User: What is the target?

Expert: It is an S24/S26 family peptidase from Terasakiella sp., possibly just one domain of the protein. The site is a stretch of strands and adjoining loops, largely hydrophobic, with several lysines.

User: Here are the starting sequences.

Target: MFGLHILKIKGQSMVPTLHCGDFVLIKVAAAHRFYEVRDIVIIKRLGEAMMIKRIACRNSDGSYKLAGDNVDSIPKVDIGNVQQQQIVAKALIKLTPTGLCFL

Binder, an 81-residue minibinder: QKKEDLEEIEKYMERMMKFIEKYAKKKQKKKKKKGSSFFGSSDEDSDELEELIKDLMAFYKGFKNNEDFRKEQFYLIEILQ

The predicted pose of the binder on its target:
């Protein structure tokens, strides 16, 4: 329709930016769109549940390194690089009791 | 769980619309005072924000007026850490 969807966050990897139970408005990824450092994206890799992470850097080959915002999350496990086609959406807005928060 | 989530989303969408209306009024007043001025370092950021607001207003109108649209826009997704 508009490529917009509402997701409910589960897990702790984006604390304090996003908490478990938060509702987030996301936009489905467009082909050929490049994402910027600090963008929050939703990722789907083969055999894995969807993840939400922040872009930490863009590699020279066009892939991205990702990180969760939570300093207490498990950074010891290398999430690896993701390819642009594995990014399925960008998070735009957190819905809040007072309105919204731009991400 | 999905039914409760839909009720919460309806409440938050109403609050979001109120915020968007306030934001649009403030931006309109700023344009009157200064004309077309930049907010930051690039026009891309301003154009993206205006496009997002336009999309959000259309999304809310669909969400408010169409029960099937409202149900289709919601997924419960487990996010791995």
């Amino acid at each position: 329709m508009f490529g917009l969807h509402i997701l409910k966050i589960k897990g702790q990897s984006m604390v304090p930016t996003l908490h478990c139970g938060d509702f987030v408005l996301i936009k489905v990824a467009a082909a050929h769109r490049f994402y910027e450092v600090r963008d929050i994206v939703i990722i789907k890799r083969l055999g894995e549940a969807m993840m939400i992470k922040r872009i930490a850097c863009r590699n020279s080959d066009g892939s991205y390194k990702l990180a969760g915002d939570n300093v207490d999350s498990i950074p010891k496990v290398d999430i690896g690089n993701v390819q642009q086609q594995q990014i399925v959406a960008k998070a735009l807005i957190k819905l809040t009791p007072t309105g919204l928060c731009f991400l | 769980q999905k039914k409760e989530d839909l009720e919460e989303i309806e409440k938050y969408m109403e609050r979001m619309m109120k915020f968007i209306e306030k934001y649009a009024k403030k931006k309109q007043k700023k344009k009157k005072k200064k004309g077309s001025s930049f907010f930051g370092s690039s026009d891309e950021d301003s154009d993206e924000l205006e496009e997002l607001i336009k999309d959000l207003m259309a999304f809310y109108k669909g969400f408010k007026n169409n029960e099937d649209f409202r149900k289709e826009q919601f997924y419960l997704i487990e996010i791995l850490q």

How do they meet?

Expert: The binder's first helix lies against target F23, L95 and L100, and its second against target L4, I6 and L25. Its C-terminal strand runs beside target I6 to K10 and ends in a loop. All structures and binding effects here are computed, not measured. Each step edits the binder and is compared with the working design, the best so far.

User: Classify the effect of Y12->T with L80->I on binding: increased, decreased or unchanged?

Expert: Decreased, by prediction, so both are dropped. Y12 in the first helix covers target F23, L95, T96 and P97, while L80 in the end loop touches target M51. The variant cannot be placed reliably, so its contacts are unknown. Threonine may be too small for that broad patch, but either edit could be responsible.

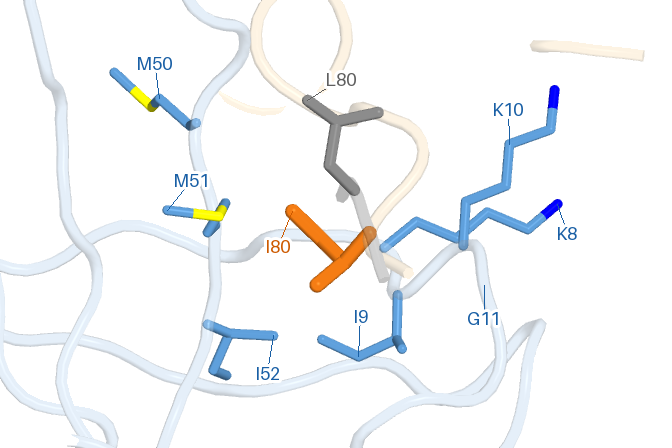
L80->I overlaid on the earlier pose near target M50, M51 and I52, with the old side chain gray, the new one orange and target residues blue. Here and below, any dashes link polar atoms that lie close in one sampled model; the text counts only contacts that most of the models share.

User: Would you keep or drop M16->R with F19->L?

Expert: Drop it; predicted binding suffers. Both original residues rest on target L100 from the first helix, and the variant has no dependable pose. Putting a charge and a smaller side chain on this greasy spot plausibly spoils the fit.

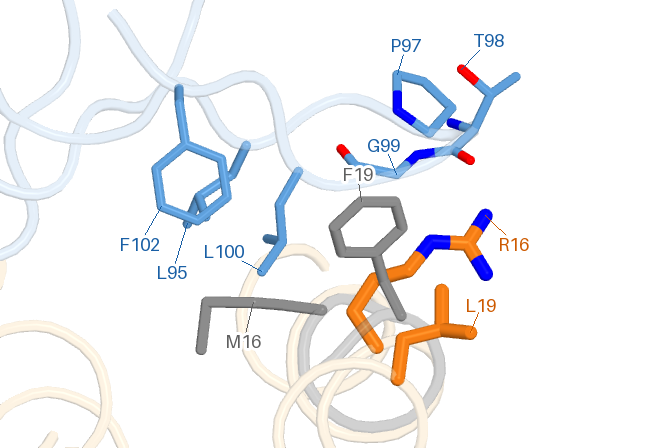
M16->R and F19->L near target L95, L100 and F102.

User: How would binding shift with I77->Q and Q81->G?

Expert: It would probably not shift, so neither is kept. In the strand, Q77 trades isoleucine's contact with target L7 for a backbone hydrogen bond to target K8. Terminal Q81 only grazes target Q12, whereas G81 bonds through its backbone to target K10, S13 and K53. Losses elsewhere, including binder Q73's backbone bond to target I6, may offset these gains.

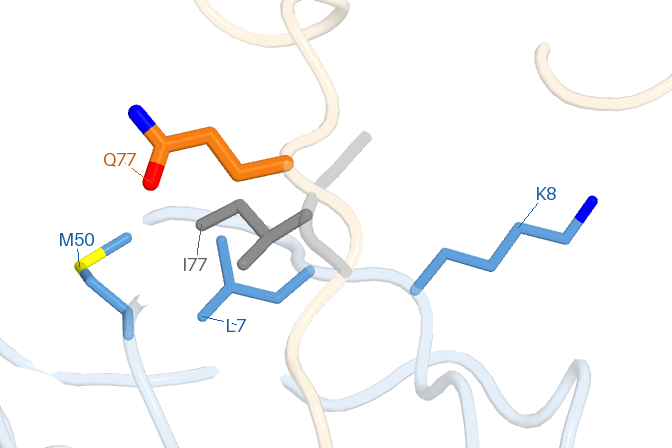
I77->Q beside target L7, K8 and M50.

User: Does the variant with F69->Y and I79->V lose affinity?

Expert: No, predicted affinity is preserved, and the working design stays. In the third helix, Y69 touches target M1 as phenylalanine does. In the end loop, V79 retains isoleucine's contacts with target K10 and I52 and adds a backbone bond to that lysine. Both edits are chemically conservative.

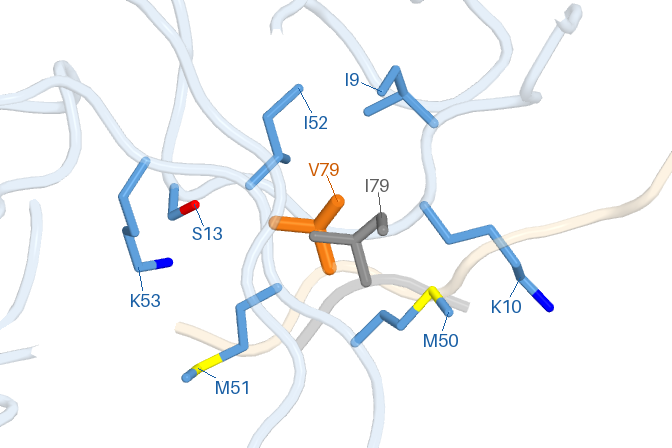
I79->V near target K10 and I52.

User: Do Y12->L and I79->E damage the interface?

Expert: No, they likely benefit binding, and both enter the working design. L12 reaches the same four target residues as tyrosine, so that patch seems not to need a ring. E79 gives up target K10 and I52 without finding a stable partner, and the binder's strand loses backbone bonds to target I6 while gaining side-chain contacts. These changes do not clearly explain the improvement.

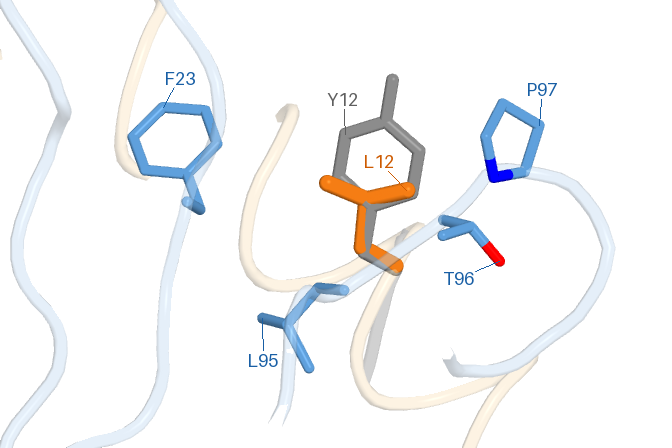
Y12->L against target F23, L95, T96 and P97.

User: Do I77->P and E79->L leave affinity intact?

Expert: Yes, in the prediction, though neither is carried forward. P77 leaves target I6, L7 and K8 for M50, while L79, unlike the unengaged glutamate, meets target L7 and M50. The leucine may make up for the hydrophobic contact lost at binder position 77.

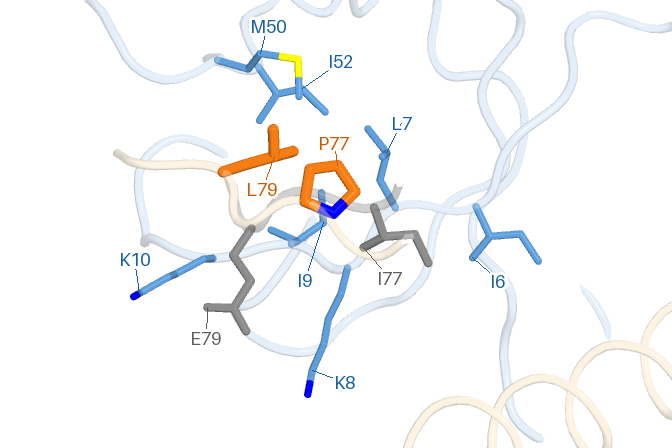
I77->P and E79->L near target L7, K8 and M50.

User: How would you classify D55->R with F59->Y?

Expert: Predicted binding is decreased, so both are discarded. In the second helix, D55 only brushes target K27, but R55 brings a positive charge close to that lysine. Y59 keeps phenylalanine's contacts with target L4, I6 and L25. Repulsion is a plausible cause, although a hydroxyl among hydrophobic residues could also cost something.

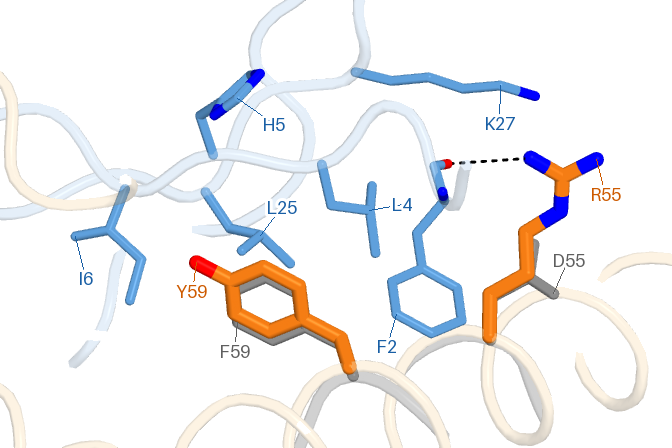
D55->R and F59->Y near target L4, I6, L25 and K27.

User: Would you keep or drop Q73->H with Y75->Q?

Expert: Keep it; modelled binding improves, making this the working design. Q73, just before the strand, hydrogen bonds to target H5, whereas H73 bonds to the backbone of target L4 and pairs backbone to backbone with I6. Y75 has no lasting contact, but Q75 pairs with target I6 and K8 and touches L7. Together they appear to seat the binder's strand along the target's, as in a beta sheet.

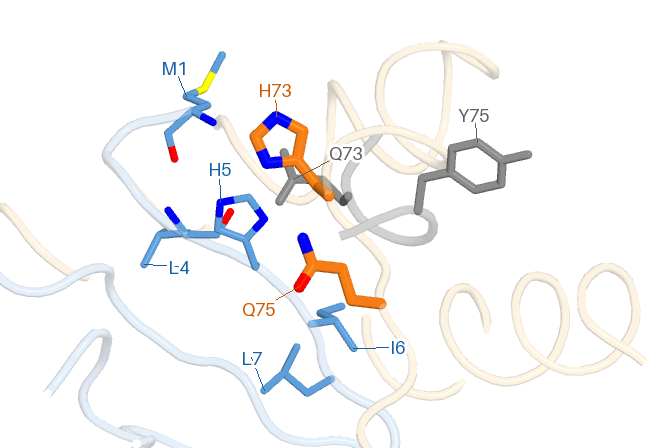
Q73->H and Y75->Q along target L4, H5, I6 and L7.

User: What would M16->S and Q81->Y do to binding?

Expert: It would likely weaken, so they are left out. M16 spans target L95 and L100, while serine reaches only L100. Position 81 of the binder skims the surface with either residue. Since R16 also appears in a poorer variant, I infer that this position favors a long hydrophobic side chain, though neither case isolates it.

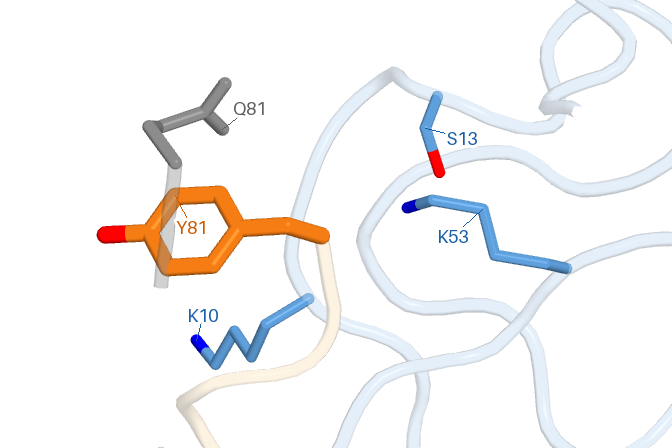
Q81->Y near target K10, S13 and K53, with the old binder overlaid on the new pose.

User: Does F19->T with L56->M cost affinity?

Expert: No, computed affinity holds, and the working design is unchanged. T19 loses phenylalanine's contact with target L100 and just brushes T98 and G99. In the second helix, M56 keeps leucine's contact with target I93 and adds L25. One edit may compensate for the other, or the ring may be dispensable.

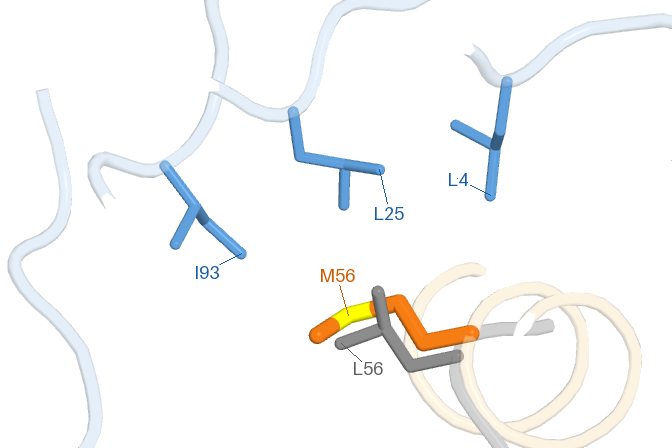
L56->M near target L4, L25 and I93.

User: Can you tell me whether A58->S with L80->F harms the interface?

Expert: Binding likely holds, with no gain to carry forward. S58 in the second helix touches target M1 just as alanine does. L80 meets target E48, A49 and M51, while F80 meets only A49, suggesting that these tail contacts contribute little.

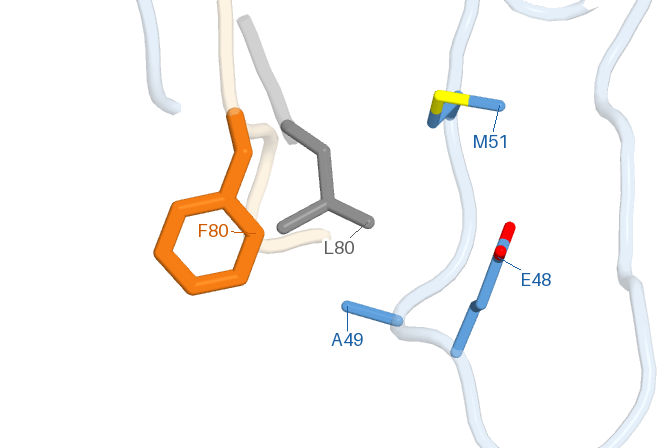
L80->F beside target E48, A49 and M51.

User: Is affinity intact after H73->L and E78->Q?

Expert: No, predicted affinity drops sharply, and the pair is rejected. H73 bonds to the backbone of target L4 and I6, while E78 in the strand lies loosely by target K10. No trustworthy pose emerges for the variant. Leucine has no hydrogen-bonding side chain and glutamine removes a charge near a lysine, so either might unsettle the strand.

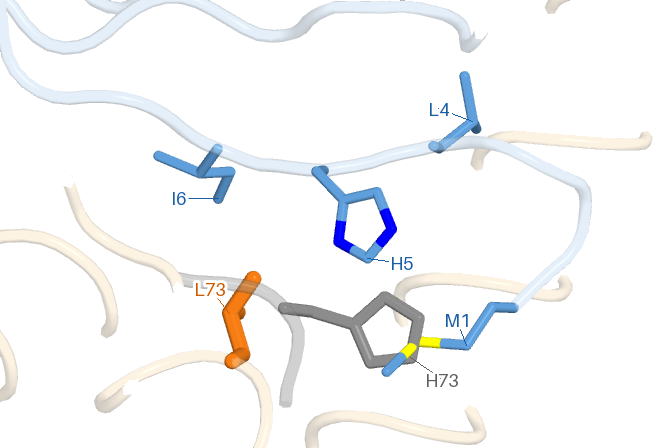
H73->L near target L4, H5 and I6.

User: Is binding increased, decreased or unchanged by E72->M with Q81->L?

Expert: Unchanged in the model, so neither is adopted. Binder position 72, in the third helix, hardly reaches target H5 with either residue. Position 81 moves from grazing target G11, Q12 and S73 to grazing S13 and K53. Added hydrophobicity seems to achieve little with so little contact.

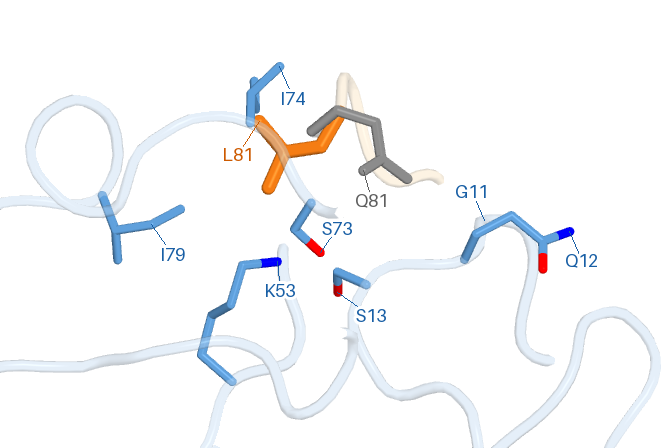
Q81->L near target G11, Q12, S13 and K53.

User: Keep or drop L56->Y with E79->Y?

Expert: Drop it; binding is expected to suffer. Y56 adds target L25 to leucine's contact with I93. In the current working design, E79 hydrogen bonds to target S13 and forms a salt bridge with K53. Y79 abandons these for target K10, I42, M50 and M51, and binder I77 loses its backbone bonds to target K8 and K10. The new packing probably cannot repay the lost polar bonds.

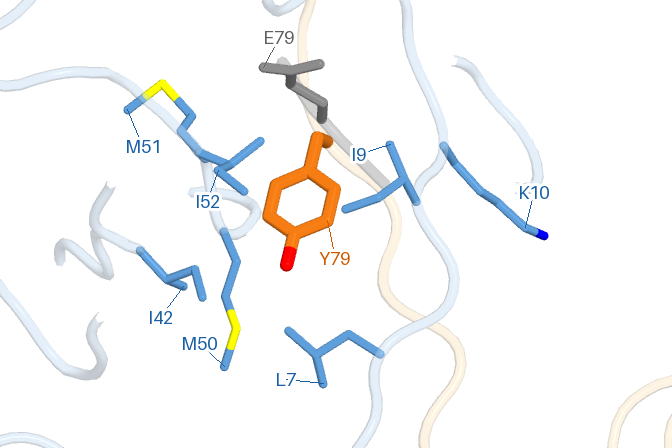
E79->Y among target K10, I42, M50 and M51.

User: How would binding respond to L56->I and I77->L?

Expert: It would probably strengthen, and both join the working design. I56 shifts from target I93 to L25. L77 keeps the backbone bonds to target K8 and K10 and the contacts with L7, I42 and M50, exchanging I9 for I52. Only the branching of these side chains changes, so a better shape fit is plausible, though the credit cannot be divided.

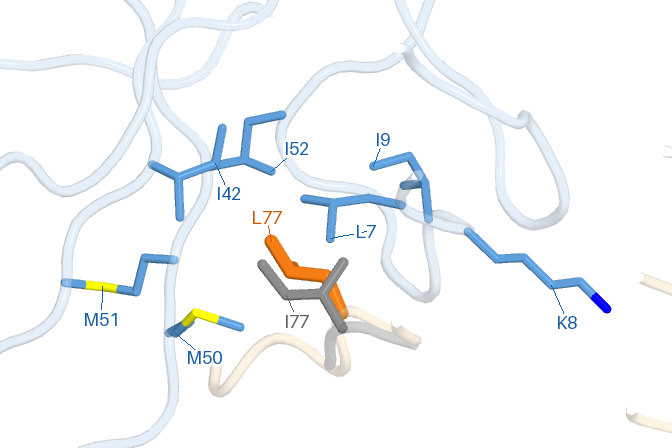
I77->L among target L7, I42, M50 and I52.

User: Does the variant with L12->V and E79->V lose affinity?

Expert: Yes, a large loss is predicted, so it is set aside. Of leucine's four target partners, V12 retains only L95. V79 loses glutamate's bonds to target K10 and S13 and makes only glancing contact. Valine is tolerated at binder position 79 earlier, but there it replaces isoleucine. V12, like T12, may simply be too short.

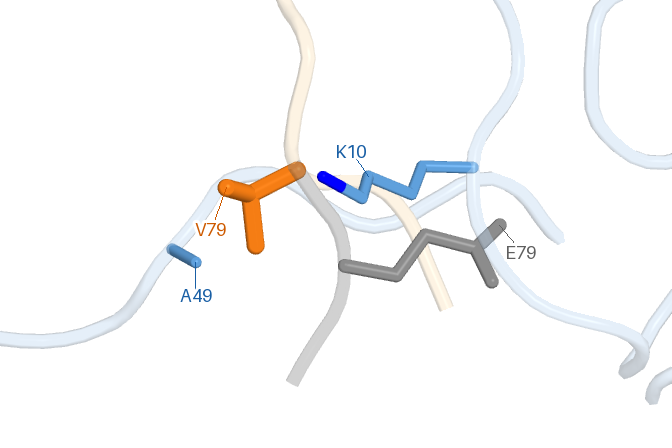
E79->V near target K10 and A49, with the old binder overlaid on the new pose.

User: Would D55->E with L76->T damage the interface?

Expert: No, binding likely benefits, and this becomes the working design. D55 lies against target F2, while the longer E55 forms a salt bridge with target K27, the lysine that R55 approaches with a like charge. T76 keeps leucine's contacts with target K8 and K10. Charge pairing may help, as may threonine's preference for strands.

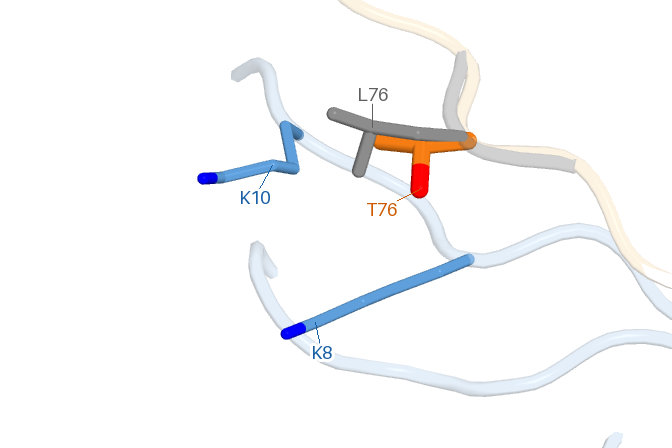
L76->T beside target K8 and K10.

User: Do S36->G and E79->D leave affinity intact?

Expert: Yes, predicted affinity is intact, and the working design stands. Binder position 36, in the first helix, has no persistent target contact either way. D79 retains the backbone bond to target K10 and a hydrogen bond to S13, trades G11 for I52, and forms a salt bridge with K53. Either acid seems to suit this spot.

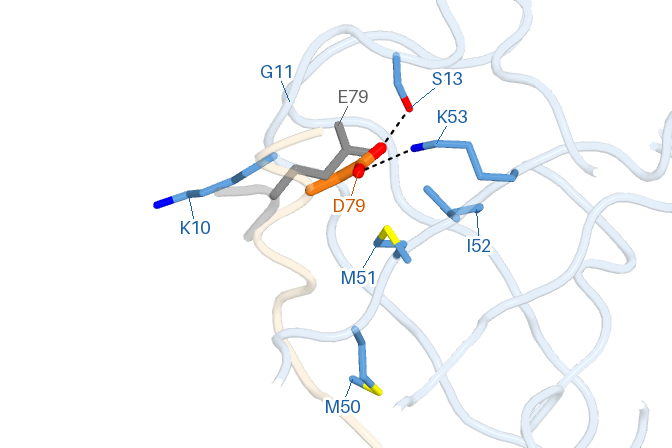
E79->D near target K10, S13, I52 and K53.

User: How would you classify F19->M with E79->K?

Expert: Predicted binding is decreased, so neither is kept. M19 maintains the contact with target L100 and adds G99. K79 loses all of glutamate's contacts, binder T76 leaves target K8 and K10, and binder L77 loses its backbone bond to target K8. A positive charge near target K10 and K53 may push the strand's end away.

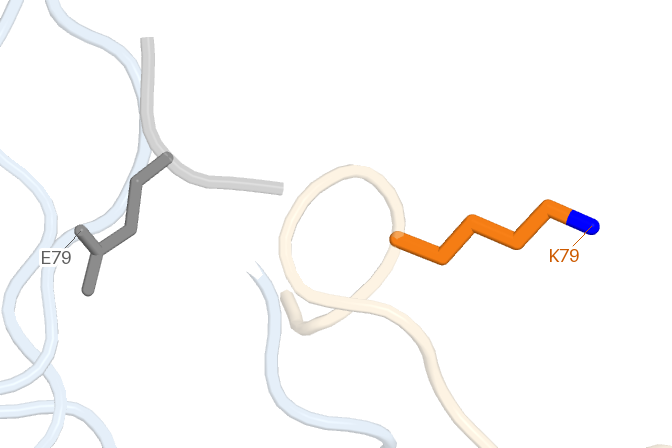
E79->K with the old binder overlaid on the new pose and no target residue close enough to draw.

User: Which design is best overall?

Expert: The one carrying Y12->L, D55->E, L56->I, Q73->H, Y75->Q, L76->T, I77->L and I79->E. It has a confidently modelled interface and is predicted to bind far better than the start.

Its sequence: QKKEDLEEIEKLMERMMKFIEKYAKKKQKKKKKKGSSFFGSSDEDSDELEELIKEIMAFYKGFKNNEDFRKEHFQTLEELQ

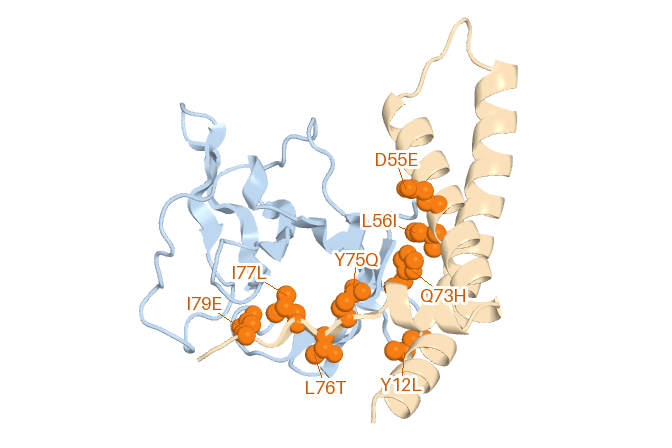
The whole final complex, with the target pale blue, the binder pale orange and side chains that differ from the start as orange spheres.

User: What does this target want from a binder?

Expert: The predictions favor a strand paired with the backbone of target I6, K8 and K10, here through binder H73, Q75, L77 and E79, with L77 also tucked against target L7, I42, M50 and I52. They favor hydrophobic helix faces too: binder L12 over target F23, L95 and P97, M16 on target L95 and L100, and I56 and F59 around target L25. Acids suit the edges, with binder D5 by target K8, E55 by target K27, and glutamate or aspartate at position 79 by target S13 and K53.

They argue against short side chains at binder position 12, serine or arginine at 16, positive charges at 55 or 79, giving up the acid at 79 once it engages target S13, and the combination of H73->L with E78->Q. Because the edits all come in pairs, these preferences for single positions remain inferences.